User: I have a 76-residue minibinder against a WH2 domain-containing protein from Veillonellaceae bacterium, and I want to learn what improves it.
The target, which may be one domain of the full protein: MSKYDDLCAEYQQASARFNQYADYCYTFTDEFFTGLKEYLDCPDDTIKFYAPQDMLDIKQGCDLKKALLHSPDGYYSLCFSLTLKNSGEQDVVLAALRIKKASDYFLVKVGLSRKEFEISAKEDFIPAFDYIYDSIKNYYQRDGFIKSTSNPIGFAV
The starting binder: NEFEEIEQKAIMRFIDVAKKKAKSKKLKRAASKLIMKLIIKPQSLEEDSEEIMKKFLKLVDESIEEFLRLREEEER

Backbone model:
């Protein structure tokens, strides 16, 4: 076995570990959004995904797998939108999401939140969902709310 | 958290500027990247203090200025 063959074997093993990490993060993120849709009881077409660099092009979503952007610190980042409807009008809420797998749990950060949510079981999603829901609810409950007439993005989490 | 709300409003201000002034896909992507760099904050800016919040607001203003500079270059 050559030294070159040894290096190729190390590369193959490292690549496999990374692919497994990527698969874990994708599967987790898919479960997160399945749970969020159930939590909100929202129509299927009201949530869209975006790669971070495309967050301002809200008319086109993409597959969740294409929305996830890996960074060297181990986090995957994406953006998603929730479309809220009112009698033929609508408002779009954007949020950034960051996910990282630790050994026995996932870490989730939502937008600019100082809180990092640790998720090892499905019930652990609820605090993160509550944060998203409460953030949006508080925005619309404010006395200073101003209806956007020209900008479809009304709020970002 | 009061500082989160102030920082969120600053990000929305940048989004509003970008939606009004980014007319090309290139400029929308540039603004998106700048906004995401702000949202993905350095660990040193995650402290819950007024000083750190003010540093974040300054970074937002600087990012808006950079976006506007890129827009002027494209419109030339």
């Amino acid at each position: 076995m050559s030294k070159y063959d040894d290096l190729c074997a190390e590369y193959q093993q490292a690549s496999a570990r990374f692919n497994q990490y990527a698969d874990y993060c994708y599967t987790f993120t898919d479960e997160f959004f399945t749970g969020l849709k159930e939590y909100l009881d929202c129509p299927d077409d009201t949530i869209k995904f975006y790669a971070p660099q495309d967050m301002l092009d809200i008319k086109q979503g993409c597959d969740l797998k294409k929305a996830l952007l890996h960074s060297p610190d181990g986090y995957y980042s994406l953006c998603f939108s929730l479309t809220l409807k009112n009698s033929g009008e609508q408002d779009v809420v954007l949020a950034a999401l960051r996910i990282k797998k630790a050994s026995d749990y996932f870490l989730v950060k939502v937008g600019l939140s100082r809180k990092e949510f640790e998720i090892s079981a499905k019930e652990d999603f609820i605090p993160a969902f509550d944060y998203i829901y409460d953030s949006i609810k508080n925005y619309y409950q404010r006395d200073g709310f101003i209806k956007s007439t020209s900008n479809p993005i009304g709020f970002a989490v | 958290n009061e500082f989160e709300e102030i920082e969120q409003k600053a990000i929305m201000r940048f989004i509003d500027v970008a939606k009004k002034k980014a007319k090309s896909k290139k400029l929308k992507r540039a603004a998106s990247k700048l906004i995401m760099k702000l949202i993905i904050k350095p660990q040193s800016l995650e402290e819950d203090s007024e000083e750190i919040m003010k540093k974040f607001l300054k970074l937002v203003d600087e990012s808006i200025e950079e976006f506007l500079r890129l827009r002027e270059e494209e419109e030339r």
How does the starting design sit?

Advisor: All of this is computed: both the structures and the binding outcomes are model predictions, and nothing has been measured. In the modelled complex, three binder helices meet the target. On helix 1, M12 and I15 pack against target F155, L56 and I153, while E4 and E7 reach target R114. On helix 2, I35, M36 and I39 cover a greasy patch including target M55, L56, A96 and L112. Beside them, R29 forms a salt bridge with target D54, and S32 hydrogen-bonds to the backbone of target Q53 and L56. In the loop after helix 2, E46 pairs with target K109 and D48 with target R114. F56, on helix 3, packs on target L112.

User: Can you tell me, please, whether predicted binding to the target gets worse or better with the R29E + M36V + F56I design?

Advisor: Worse, most likely, so the starting design stays the running best. E29 loses the salt bridge to target D54, probably because two negative charges repel. V36 keeps target P52 but gives up M55, C79 and A96, and I56 no longer holds target L112. A new salt bridge from binder E5 to target R142 doesn't make up for this in the prediction.

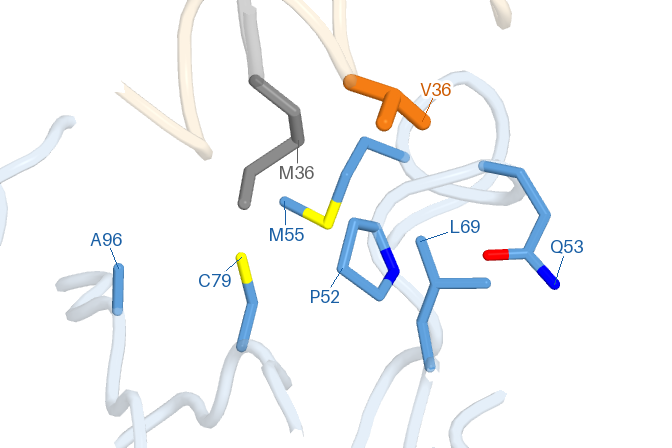
M36V with target P52, Q53, M55, L69, C79 and A96; the old side chain is gray, the new one orange and the target blue. Each close-up shows one of several predicted models, with close polar atoms joined by dashes; the text goes by what most predictions agree on, which may be fewer bonds.

User: Is the M12L + R29S + I39H design predicted to hold onto the target as well as before?

Advisor: No, it is predicted to hold on far less well, and the running best is unchanged. The model finds no reliable placement for this design, so there are no new contacts to read. At stake are M12's packing on target F155, R29's salt bridge with target D54, and I39's packing on target A96, G111 and L112. Histidine is more polar than isoleucine, which may suit that last patch poorly, but the three effects can't be separated.

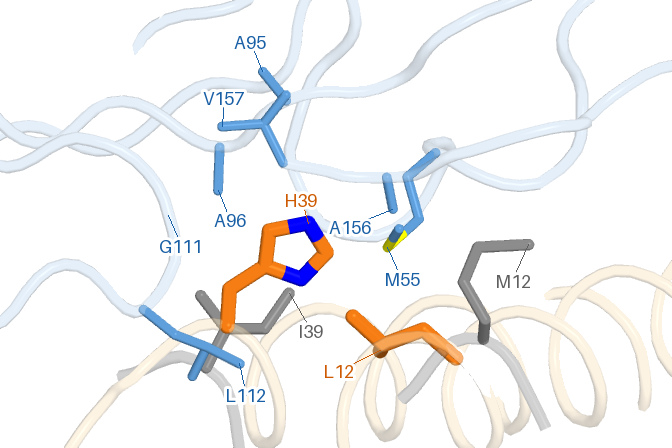
I39H and M12L, laid onto the earlier design's pose, near target M55, A95, A96, G111, L112, A156 and V157.

User: Is predicted binding better after K25R + I35R + L38A, or not?

Advisor: Not. It's expected to be far worse, and the running best stays. Again the model can't settle on a pose. In the running best, K25 and L38 only graze target D57 and L112, whereas I35 packs on target M55 and L56. A charged arginine there is a likely problem, because it replaces a greasy side chain against greasy neighbors.

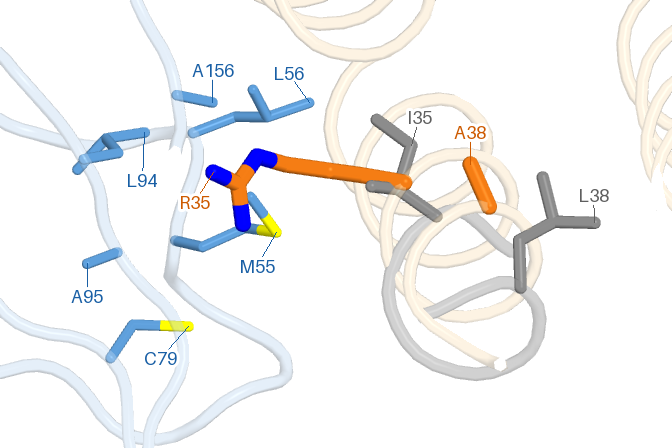
I35R and L38A, laid onto the earlier design's pose, near target M55, L56, C79, L94, A95 and A156.

User: I'm deciding whether to order the K9R + M36Q + I39V design. Is it predicted to bind the target better or worse than the running best?

Advisor: Worse; predicted binding drops a long way, and the running best stands. Q36 keeps target P52 but loses M55, C79 and A96. V39 has only light contact with the patch that I39 packs on. R9 sits close to target R142, positive beside positive, as K9 nearly does already. The likeliest reason is lost greasy contact in the middle of helix 2.

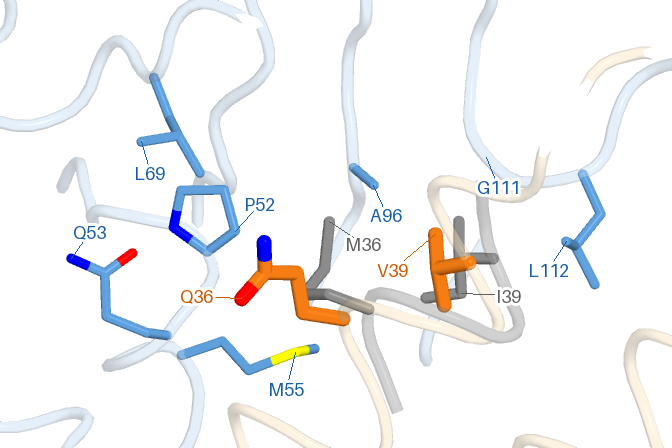
I39V and M36Q near target P52, Q53, M55, L69, A96, G111 and L112.

User: Is the F3E + Q8R + F56L design predicted to bind the target more weakly than the running best, or more strongly?

Advisor: More weakly, by prediction, so nothing is carried forward. E3 grazes target R114 just as F3 does, and R8 packs on target L112. L56, however, loses F56's hold on that same leucine, and binder E4 lets go of target R114. Gains appear too, including a hydrogen bond from K19 to the backbone of target I153, so the contacts only partly explain the drop.

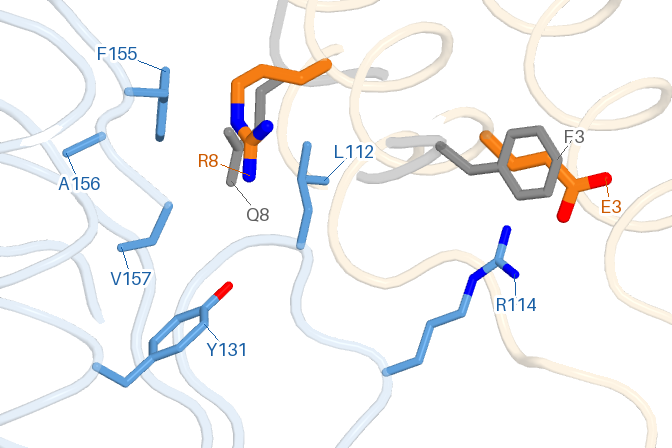
Q8R and F3E near target L112, R114, Y131, F155, A156 and V157.

User: Can you tell me whether predicted binding gets worse or better with K19L + L27M + S32G?

Advisor: Better, most likely, and all three substitutions carry forward into a new running best. L19 still packs on target I153, though K19's contact with target N151 goes. Position 27 has no steady target contact either way. G32 gives up the serine's hydrogen bonds to the backbone of target Q53 and L56. The salt bridges from E46 and D48 disappear as well, while S49's backbone gains a hydrogen bond to target R114. Leucine's greasy match to I153 may help, but the contact list doesn't explain the gain.

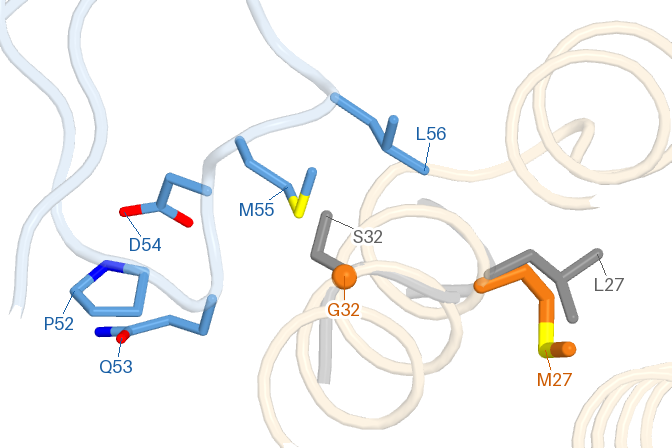
S32G and L27M near target P52, Q53, D54, M55 and L56.

User: Starting from that one, is the R29Y + K33S + I52D design predicted to hold on as well?

Advisor: No, it's predicted to hold on less well, and the running best remains. Y29 packs on target Q53 but can't replace the salt bridge to target D54, since tyrosine carries no positive charge. S33 is shorter than K33 and only skims Q53. D52 loses I52's packing on target R114. Any of the three could contribute.

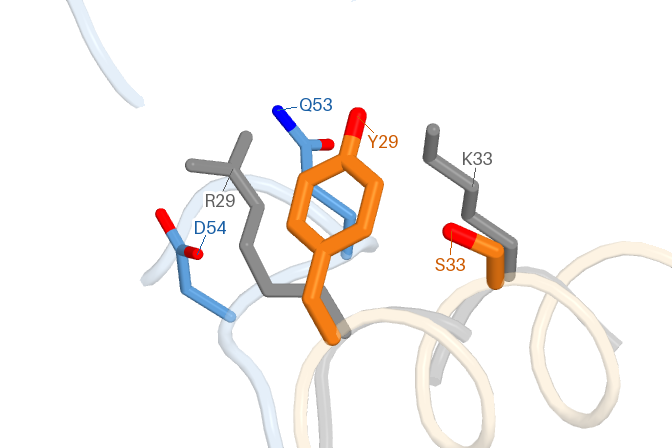
R29Y and K33S near target Q53 and D54.

User: Is predicted binding better after F3Y + E7W + Q8V, or not?

Advisor: Not; the prediction is far worse, and the running best holds its place. W7 packs on target R114 where E7 made a salt bridge, so a charge pair is swapped for a bulky neutral ring. V8 moves from target F155 to L112, and Y3 loses even F3's light touch on R114. Nearby, E4 drops its hydrogen bond to target Y131. The bulk of tryptophan may be what disturbs this end of helix 1.

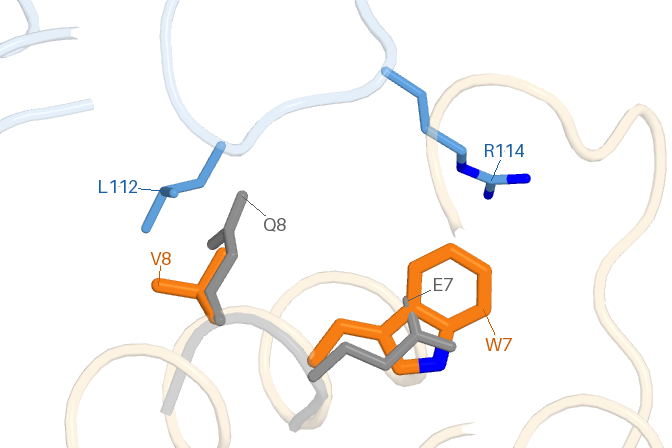
Q8V and E7W near target L112 and R114, with the old binder laid onto the new pose.

User: I'm deciding whether to order F3Y + L19K + S49T. Is it predicted to bind better or worse than the running best?

Advisor: Worse; binding is expected to drop, so L19 stays. K19 actually gains contacts, packing on target N151 and I153 and hydrogen-bonding to the backbone of N151. Against that, T49 loses the backbone hydrogen bond to target R114, and Y3 touches nothing steadily. The contacts at position 19 alone would not have foretold this result.

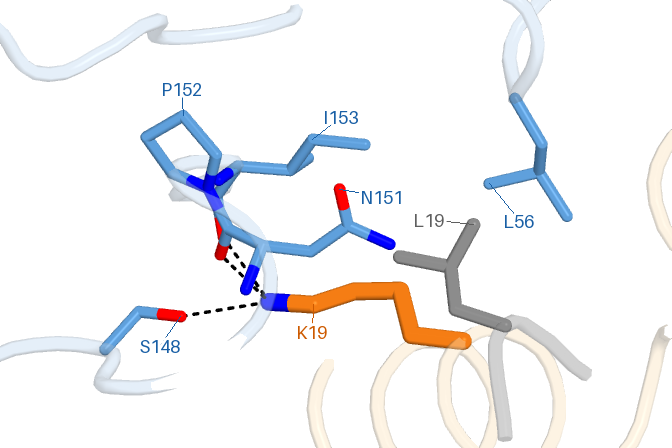
L19K near target L56, S148, N151, P152 and I153.

User: Is M12E + D16E + Q43D predicted to bind more weakly than the running best, or more strongly?

Advisor: More weakly, by prediction, and the running best is kept. M12 packs along target I153, G154, F155 and A156; E12 trades all of that for a salt bridge with target R142. D43 also gains a salt bridge, to target K109, while E16 loses D16's light touch on target N151. New charge pairs apparently don't repay the lost greasy packing.

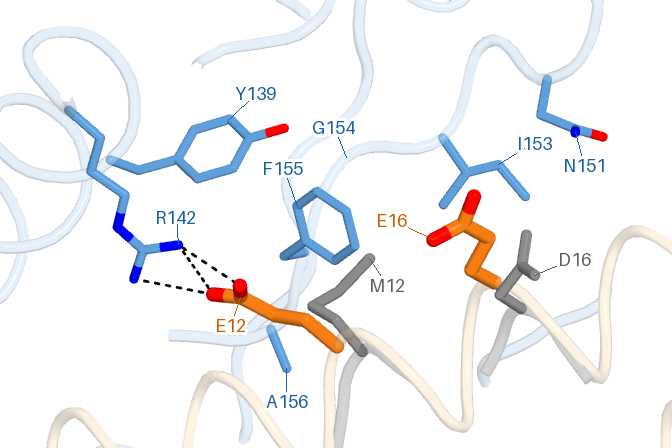
M12E and D16E near target Y139, R142, N151, I153, G154, F155 and A156.

User: Does predicted binding get worse or better with E7A + P42A + L45Q?

Advisor: Better, most likely, and these three join the earlier substitutions in a new running best. A7 gives up the salt bridge to target R114, yet binder E4, Q8 and I11 now all pack on target L112. Q45 gains a backbone hydrogen bond to R114, and A42 lightly touches L112 and R114. A small side chain at position 7 may leave its neighbors room to reach L112, though the trio can't be split.

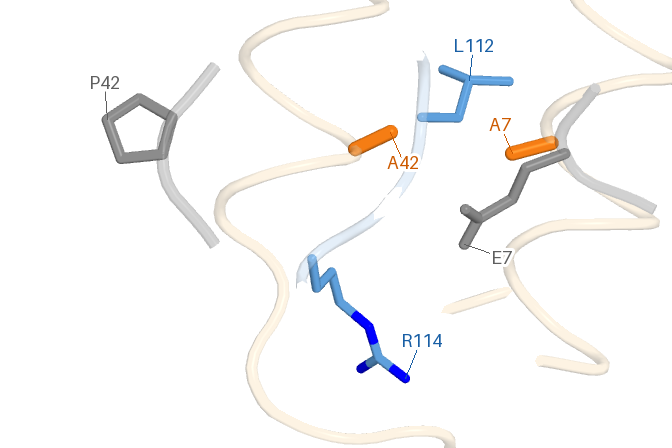
E7A and P42A near target L112 and R114.

User: Is the G32S + Q45R + D48N design predicted to hold onto the target as well as that?

Advisor: Yes, just about as well by prediction, so the running best stays as it is. S32 regains a hydrogen bond to the backbone of target Q53. R45 packs on target R114 despite the like charge and bonds to the backbone of target L112. N48, being neutral, loses D48's salt bridge with R114. The gains and losses may simply cancel.

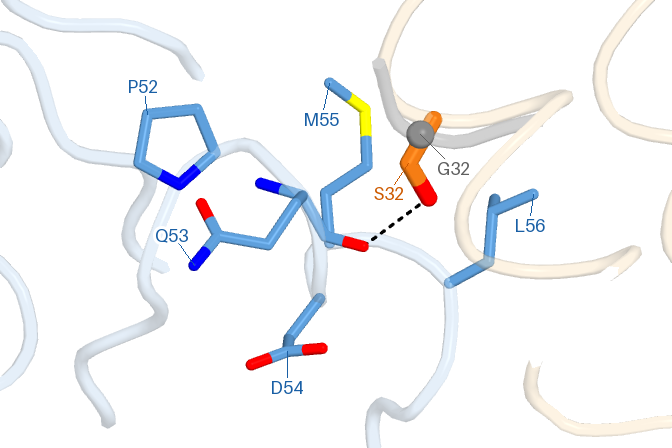
G32S near target P52, Q53, D54, M55 and L56.

User: Is predicted binding better after L19K + G32S + Q45K, or not?

Advisor: Not. It's predicted to be worse, and the running best is retained. L19 packs on target L56, N151, P152 and I153, while K19 keeps only I153. S32 hydrogen-bonds to the backbone of target Q53 and L56, and K45 finds a salt bridge with target E116. The loss of greasy contact at position 19 is the likeliest cause.

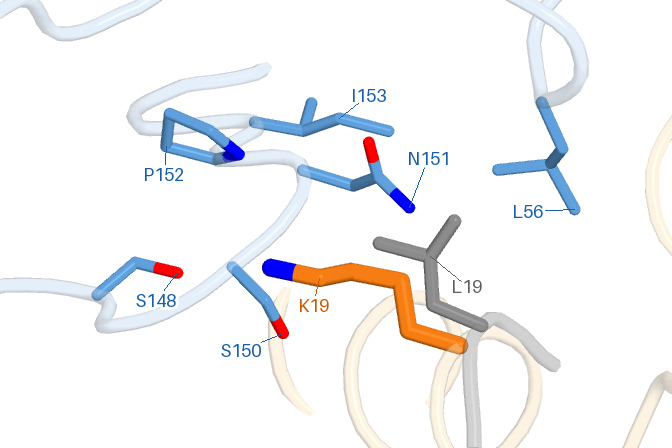
L19K near target L56, S148, S150, N151, P152 and I153.

User: I'm deciding whether to order D16A + Q45N + E46L. Is it predicted to be better or worse than the running best?

Advisor: Neither; it's predicted to be about the same, so nothing changes. A16 can't make D16's hydrogen bond to target N151, and N45 loses the backbone hydrogen bond to target R114. L46 grazes R114 much as E46 does. Those two hydrogen bonds therefore seem to add little here.

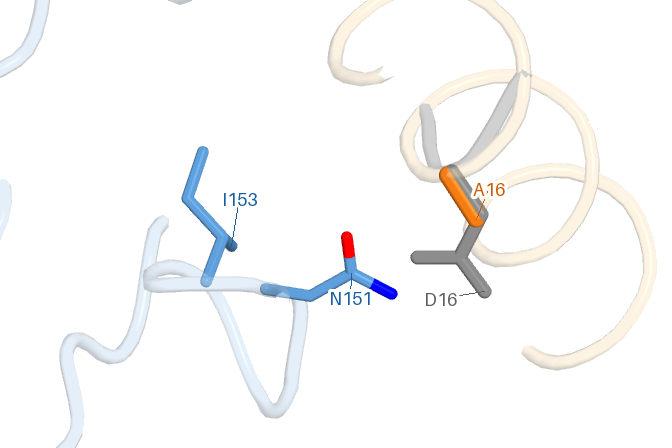
D16A near target N151 and I153.

User: Is E5M + M36L + E46Q predicted to bind more weakly than the running best, or more strongly?

Advisor: More weakly, by prediction, and M36 stays. L36 holds only target P52, where M36 also packs on M55, A96 and R98. M5 has no steady contact, just like E5, and Q46 still grazes target R114. Leucine is greasy too, so the longer reach of methionine may be what matters.

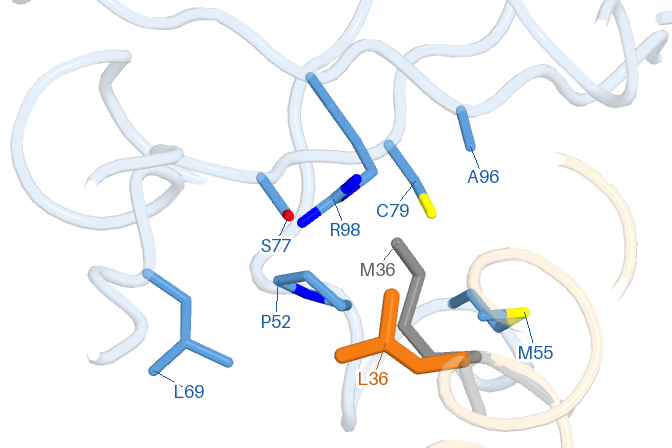
M36L near target P52, M55, L69, S77, C79, A96 and R98.

User: Does predicted binding get worse or better with R29Q + E47K + D48K?

Advisor: Worse, most likely, so the running best is unchanged. Q29 still hydrogen-bonds to target D54 and packs on Q53, but without a charge it can't form the salt bridge. K48 puts a positive charge near target R114, where D48 pairs with it. K47 grazes R114, as E47 does. Lost charge pairing is a plausible reason.

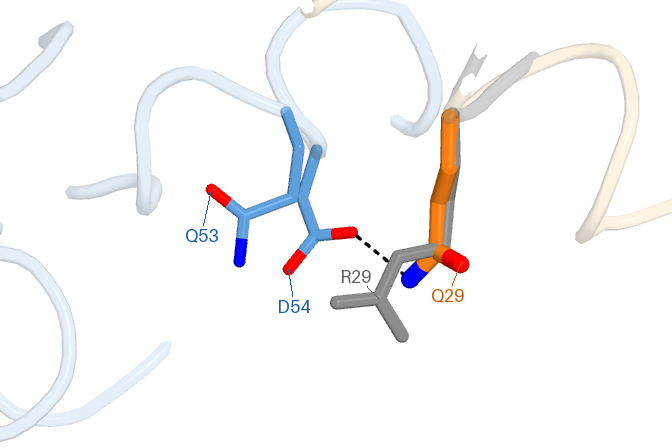
R29Q near target Q53 and D54.

User: Which design leads overall, then?

Advisor: The one carrying K19L + L27M + S32G + E7A + P42A + L45Q, which is predicted to bind far better than the starting design.
Its sequence: NEFEEIAQKAIMRFIDVALKKAKSKKMKRAAGKLIMKLIIKAQSQEEDSEEIMKKFLKLVDESIEEFLRLREEEER

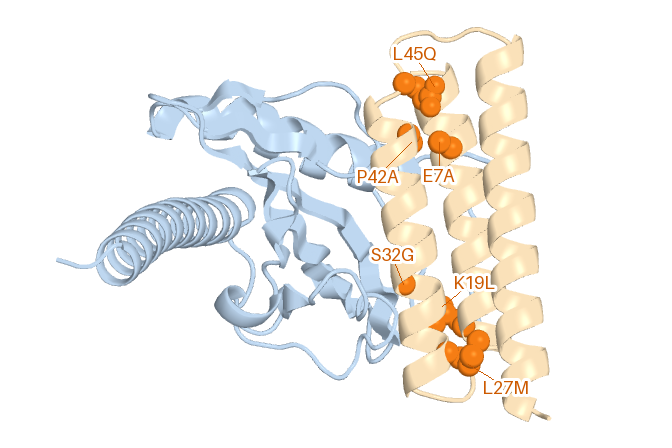
The whole complex, with the target pale blue, the binder pale orange and the side chains that differ from the start as orange spheres.

User: What does this target want from a binder?

Advisor: The predictions favor a greasy core flanked by well-placed charges. On helix 2, keep I35, M36 and I39 against target P52, M55, L56, A96 and L112. Polar, charged or shorter replacements there all appear in designs predicted to be weaker, and so does leucine at 36. On helix 1, keep M12 and I15 facing target L56, I153 and F155, and prefer leucine at 19, since both returns to lysine come with a predicted drop.

Keep R29 for target D54: glutamate, serine, tyrosine and glutamine all feature in designs that fall behind in the predictions. Near target R114, acids such as E4 and D48 suit the positive charge. D48 isn't strictly needed, though, as D48N comes out even in company, while D48K falls in a design predicted to be weaker. Position 7 seems to favor small alanine over bulky tryptophan, and position 32 tolerates glycine or serine.

Avoid putting charge into the greasy patches, or giving up packing there for a new salt bridge. Because substitutions always came in threes, each of these lessons is a leaning rather than a proof.